Changing a nanobody against a Methanobacterium TfoX domain

The target is a TfoX N-terminal domain-containing protein from Methanobacterium.

Target sequence: MKYYDEIISGKLRLQLEKEIMDWPDVSTKKMFGCPCYMVDEKIFVFLVTNGIVITQLKPDELKGLQKLTNTLYFQAGKRTVKKWTKITVTSEAELMQLLPYIKMSYNSLMGD

Starting nanobody, numbered sequentially rather than by an antibody scheme: QVQLVESGGGLVQAGGSLRLSCAASGALSRFFSITWFRQAPGKEREFVAAVYPKIDLKTYLPSVKGRFTISRDNAKNTVYLQMSSLKPEDTAVYYCGGALGPDRIFGRTIDYWGQGTQVTVSS

The two are predicted to dock like this:
Amino acid sequence: MKYYDEIISGKLRLQLEKEIMDWPDVSTKKMFGCPCYMVDEKIFVFLVTNGIVITQLKPDELKGLQKLTNTLYFQAGKRTVKKWTKITVTSEAELMQLLPYIKMSYNSLMGD
Amino acid sequence: QVQLVESGGGLVQAGGSLRLSCAASGALSRFFSITWFRQAPGKEREFVAAVYPKIDLKTYLPSVKGRFTISRDNAKNTVYLQMSSLKPEDTAVYYCGGALGPDRIFGRTIDYWGQGTQVTVSS
């Protein structure tokens, strides 16, 4: 099963990387074909075709994001999936407006 | 009641610079975000740049990144948009918007709006 297609979403990957790869301690790794972005080997955001998955939001941050846009749970176990918010991203402007939530996820791993 | 007042708009030739100011009547730390938007005639209001005081983040519309810089002066309760290398397509009314919470994206729930300031870029 293919979760990420570089032909379809490579432009989104480049745009995301321009914004986040300069943040302290960020590393990248492919997992199940998906580009993943990590601090201390924990993922804070990863790419899927036409979207992103944000993985470290606190419950109130997650609820805030869910009020703003349609979100999906990434399919796994019940408890873990509810933290993993999938958002369809159709434009660079939409990605830029999601950066606060990506930063909140990153900050959760930095202890902020 | 918070007020936001934009200033610094005007007429400038292509390649020129302007600095827009957004003066708030209270501390900037009260806001989750302070965002510059623009609206050209006949077009939808468009995100330009934002500062997020509580999470130390600045974001930009990709087409203005490298030309525009958002900054703030907490002592003056003012957010700035420094615009450089201006192009005719940057012509618009520029609005400052403040949001108190993190629960809105794409400028859909801004709690406080300024009146707008006109920027006109001529060739």

All structures and binding effects here, however believable, are computed rather than measured.

1. Q: In the binder's CDR3, Pro102 grazes target Leu68 and Tyr101, while Arg104 rests against Leu68. What does p.Pro102His + p.Arg104Ile do? A: Predicted binding is improved, and this mutant becomes the baseline. His102 lies against target Asp60 and Glu61, with hydrogen bonds to Asp60 and, through backbone, to Tyr101. Ile104 only brushes Tyr101. The new polar contacts may explain the gain, but this mutant cannot separate the two changes.

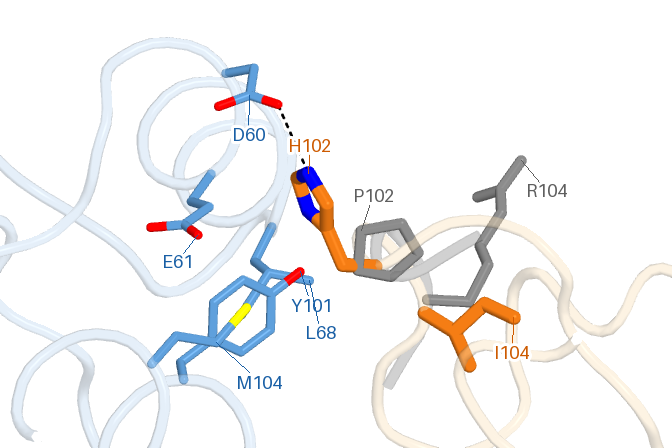
Changes p.Pro102His + p.Arg104Ile, with old side chains gray, new ones orange, and target Asp60, Glu61, Leu68, Tyr101 and Met104 blue. Dashes in these pictures mark polar contacts in a single prediction; a bond that most other predictions lack is treated as absent in the text.

2. Q: Binder Asp103 sits against target Gly64 and forms a salt bridge with Lys67. How does p.Asp103Ser fare? A: Computed binding goes down, so Asp103 stays. Serine makes a backbone hydrogen bond with target Tyr101, but this short, neutral residue probably cannot replace both the charge pairing and the Gly64 contact.

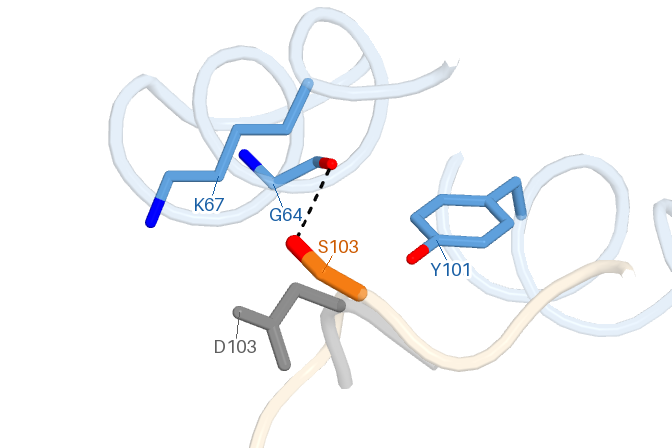
Change p.Asp103Ser beside target Gly64, Lys67 and Tyr101.

3. Q: Binder Ile105 touches target Leu68 and Leu98. What follows from p.Ile105Tyr? A: Predicted binding is essentially unchanged, and the baseline stands. The ring meets target Lys67 and Leu68, apparently trading one contact for another of similar worth.

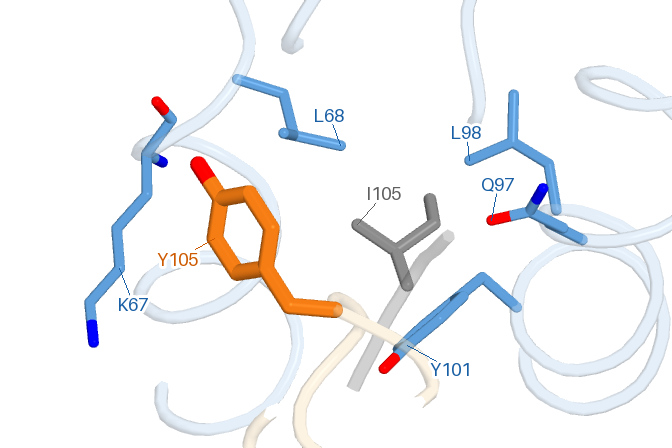
Change p.Ile105Tyr among target Lys67, Leu68, Gln97, Leu98 and Tyr101.

4. Q: Ile110, in the binder's CDR3, has no lasting contact with the target. What happens with p.Ile110Met? A: The change is expected to enhance affinity and joins the baseline. Methionine makes no lasting contact either, so the contacts do not explain the gain. An effect on the loop's shape is one possibility.

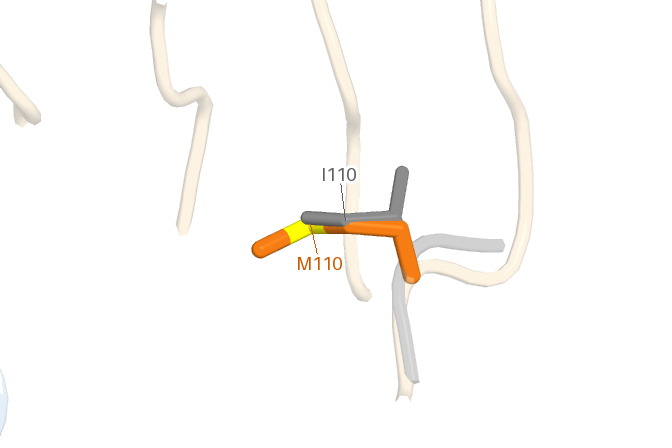
Change p.Ile110Met, with no target residue near enough to draw.

5. Q: In the binder's CDR2, Tyr52 leans on target Pro100, while Ile55 touches Pro100, Lys103 and Met104 and shares a backbone hydrogen bond with Lys103. What about p.Tyr52Asn + p.Ile55Phe? A: Predicted binding is much weaker, and both changes are dropped. The mutant cannot be placed reliably on the target. Removing one ring may uncover Pro100, and adding another may crowd its neighbors, but either change could be responsible.

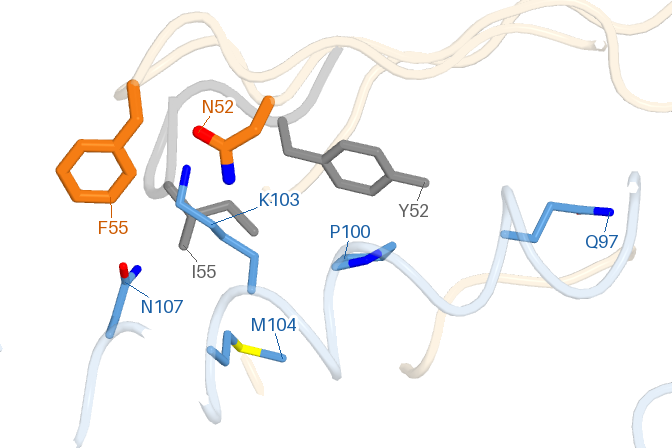
Changes p.Tyr52Asn + p.Ile55Phe, laid onto the baseline's pose near target Pro100, Lys103 and Met104.

6. Q: Binder Ile104 now has a backbone hydrogen bond with target Tyr101. Where does p.Ile104Val lead? A: Computed binding stays about level, so isoleucine is kept. Valine skims target Gly64, Leu65, Leu68 and Tyr101, while binder Asp103 loses its salt bridge and Ile105 its contact with Leu68. That these losses cost so little suggests the loop has several comparable arrangements.

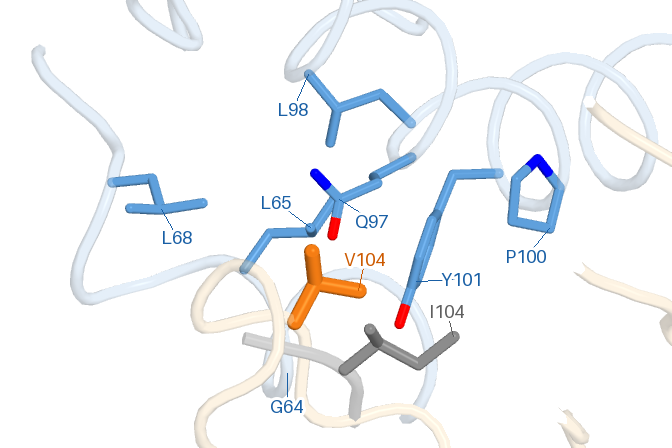
Change p.Ile104Val near target Gly64, Leu65, Leu68 and Tyr101.

7. Q: Thr59, in the binder's CDR2, lies against target Leu99. What is the effect of p.Thr59Lys? A: It is expected to reduce affinity sharply, and Thr59 remains. No dependable binding arrangement emerges. A long, charged side chain probably fits poorly where compact threonine meets a hydrophobic surface.

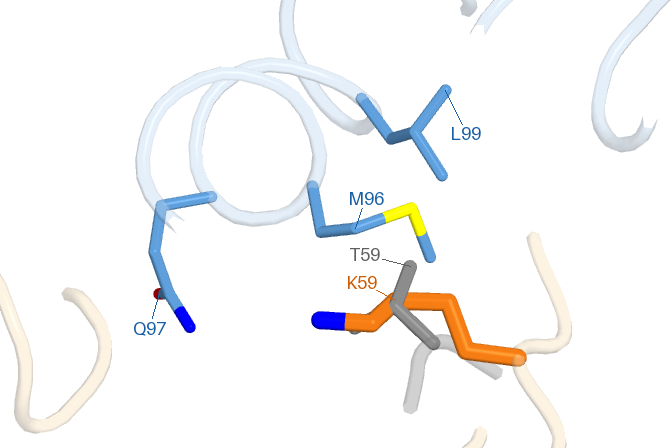
Change p.Thr59Lys beside target Met96, Gln97 and Leu99.

8. Q: Binder His102 contacts target Glu61 and Met104 and has a backbone hydrogen bond with Tyr101. What comes of p.His102Asp? A: Computed binding goes down steeply, so histidine stays. Aspartate keeps the hydrogen bond but loses both other contacts. Its negative charge is probably also unwelcome near target Asp60 and Glu61.

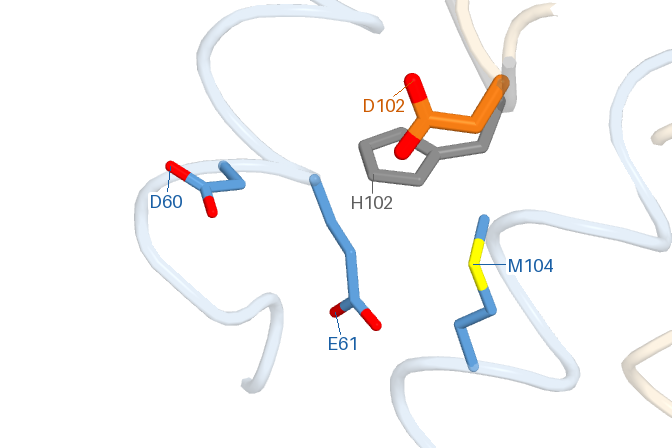
Change p.His102Asp beside target Asp60, Glu61 and Met104.

9. Q: Phe32, in the binder's CDR1, covers target Pro100 and Met104. How does p.Phe32Met compare? A: Predicted binding is greatly reduced, and the baseline holds. Methionine reaches Met104 but not Pro100. Elsewhere, binder Arg108 gains a hydrogen bond to the backbone of target Leu68, and binder Phe106 leaves target Glu94. A flat ring seems to cover the proline in a way that a flexible chain cannot.

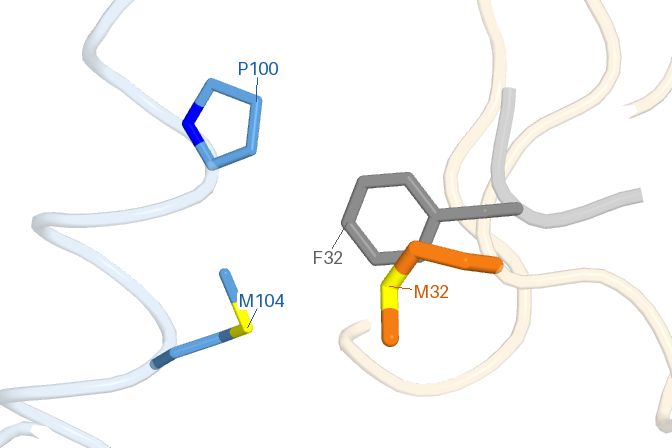
Change p.Phe32Met against target Pro100 and Met104.

10. Q: Binder Tyr52 also rests on target Pro100. What does p.Tyr52Asp do? A: Predicted binding is far weaker, so Tyr52 is retained. The mutant's position on the target is uncertain. Aspartate, like asparagine earlier, is small and polar, and probably cannot replace a ring against proline. This time the loss traces to position 52 alone.

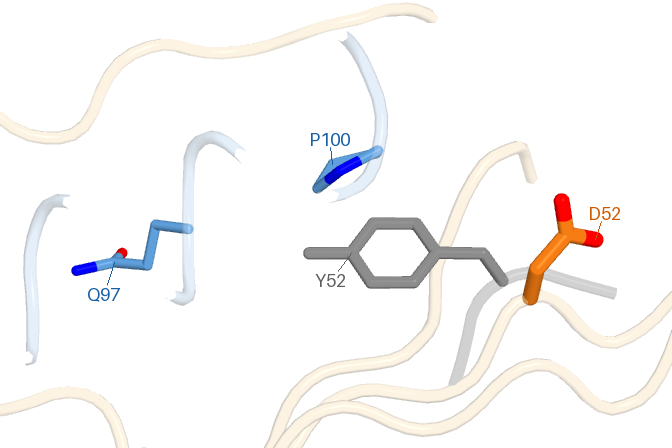
Change p.Tyr52Asp, laid onto the baseline's pose near target Gln97 and Pro100.

11. Q: Binder His102 touches target Glu61 and Met104, with its backbone hydrogen bond to Tyr101. What happens with p.His102Trp? A: The change is expected to reduce affinity and is set aside. Tryptophan keeps the hydrogen bond and meets target Glu61, Gly64 and Tyr101, but not Met104, while binder Asp103 loses its salt bridge to Lys67. The larger ring may shift the loop. Both replacements for histidine give up Met104, hinting that this contact matters.

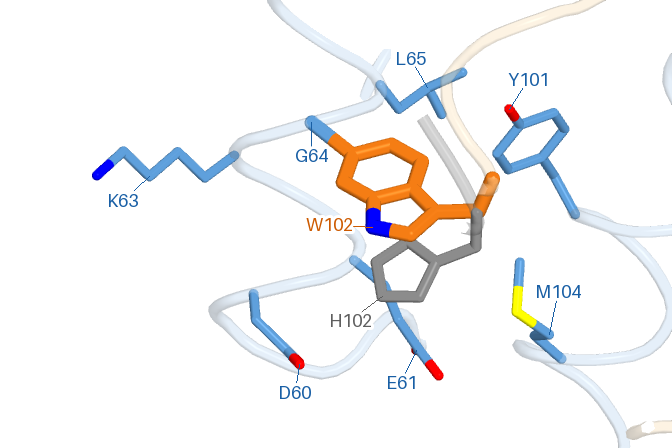
Change p.His102Trp among target Asp60, Glu61, Gly64, Tyr101 and Met104.

12. Q: Asp56, in the binder's CDR2, makes only glancing contact with target Lys103. What results from p.Asp56Ser? A: Predicted binding is about the same, and Asp56 stays. Serine has a backbone hydrogen bond with Lys103, as aspartate does in the starting design. The negative charge here seems to contribute little.

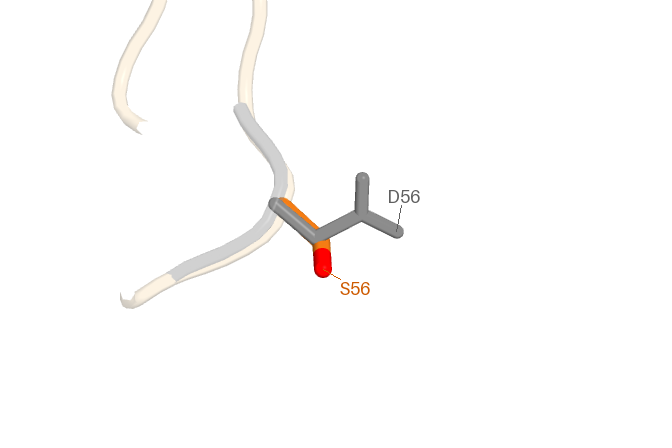
Change p.Asp56Ser, with no target residue close enough to show.

13. Q: Binder Thr59 still touches target Leu99. How does p.Thr59Phe turn out? A: Computed binding falls a long way, and the change is discarded. The modelling gives no trustworthy placement. Since lysine and phenylalanine differ in chemistry but both outsize threonine, limited room is the likely common cause.

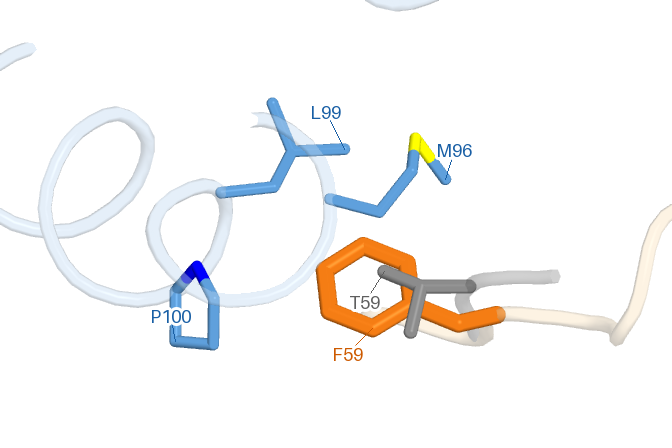
Change p.Thr59Phe beside target Met96, Leu99 and Pro100.

14. Q: In the current baseline, binder Ile105 lies against target Lys67 and Leu68. What about p.Ile105Thr? A: Predicted binding is practically unchanged, leaving the baseline in place. Threonine holds no lasting contact, but binder Ile104 now meets target Leu65 and Leu68, and framework Phe47 reaches target Ala93. These contacts may compensate, and together with the tyrosine result this suggests a tolerant position.

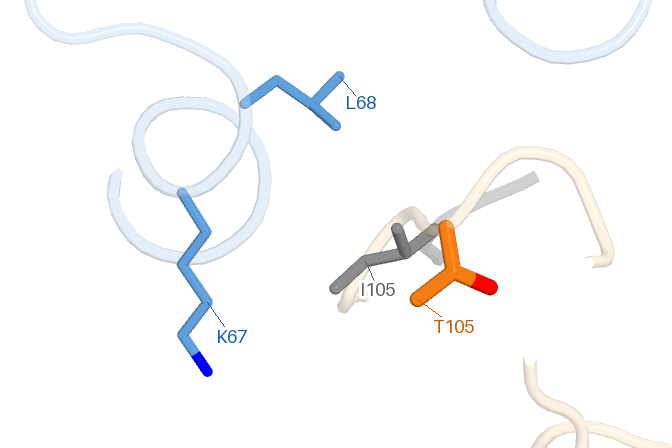
Change p.Ile105Thr near target Lys67 and Leu68.

15. Q: Binder Ile55 touches target Pro100, Lys103 and Met104, with a backbone hydrogen bond to Lys103. What does p.Ile55Val bring? A: Predicted binding is much reduced, so Ile55 is kept. Valine preserves the hydrogen bond but loses the close packing, and framework Pro62 parts from target Met96. Although only one carbon smaller, valine apparently cannot fill this site.

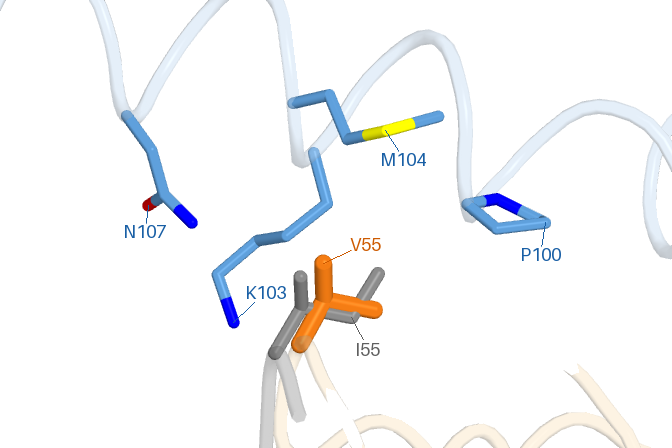
Change p.Ile55Val beside target Pro100, Lys103, Met104 and Asn107.

16. Q: Binder Ile104 has its backbone hydrogen bond with target Tyr101. What follows from p.Ile104Arg, which restores the starting residue? A: Predicted binding is stronger, and this mutant becomes the baseline. Arginine itself only grazes target Leu68. However, binder Ile105 gains contact with target Pro100, Thr109 settles against Leu68, and Arg108 hydrogen-bonds to the Leu68 backbone, while Phe106 leaves target Glu94 and Leu98. The benefit probably comes from a rearranged CDR3. It also suggests that His102 supplied the first mutant's gain, although Met110 was absent then.

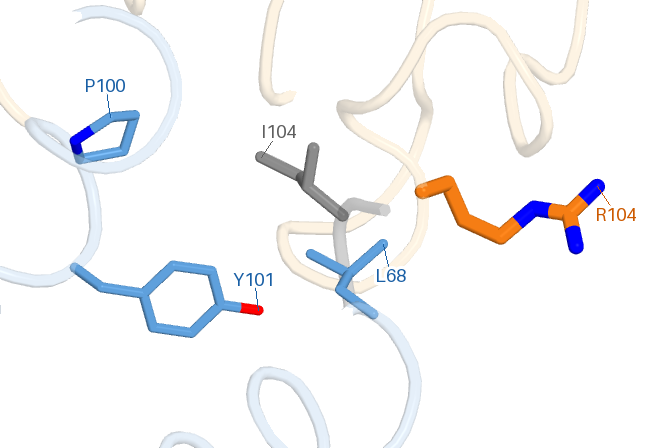
Change p.Ile104Arg near target Leu68, Pro100 and Tyr101.

The best design overall carries p.Pro102His + p.Ile110Met. Its predicted binding is far stronger than that of the starting nanobody, and its interface is modelled with confidence.

Final sequence: QVQLVESGGGLVQAGGSLRLSCAASGALSRFFSITWFRQAPGKEREFVAAVYPKIDLKTYLPSVKGRFTISRDNAKNTVYLQMSSLKPEDTAVYYCGGALGHDRIFGRTMDYWGQGTQVTVSS

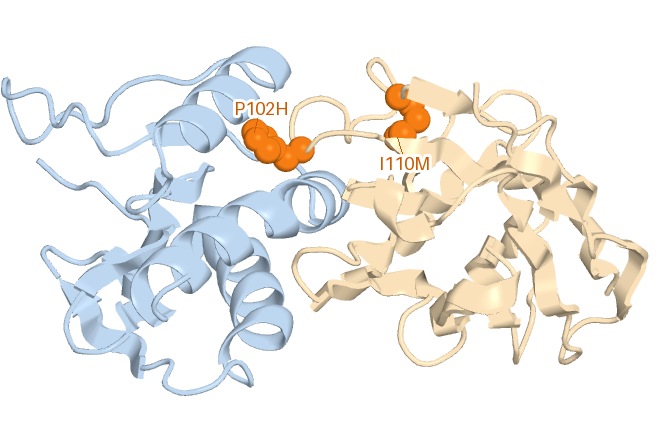
The whole final complex, with the target pale blue, the binder pale orange, and side chains that differ from the start as orange spheres.

What does this target want from a binder? The predictions favor close hydrophobic coverage of the target helix bearing Leu99, Pro100, Lys103 and Met104. On the binder, that means aromatic rings at 32 and 52, isoleucine at 55 and compact threonine at 59. In CDR3, they favor histidine at 102 against target Glu61, Tyr101 and Met104, and aspartate at 103 facing target Lys67. Arginine at 104 and methionine at 110 are also preferred, apparently indirectly. Binder positions 56 and 105 tolerate the changes tried. Framework contacts, including binder Lys65 with target Glu19, complete the modelled interface but are untested.

The predictions argue against removing the rings around target Pro100, shortening binder Ile55, enlarging Thr59, or placing a negative charge or a bulkier ring at binder position 102.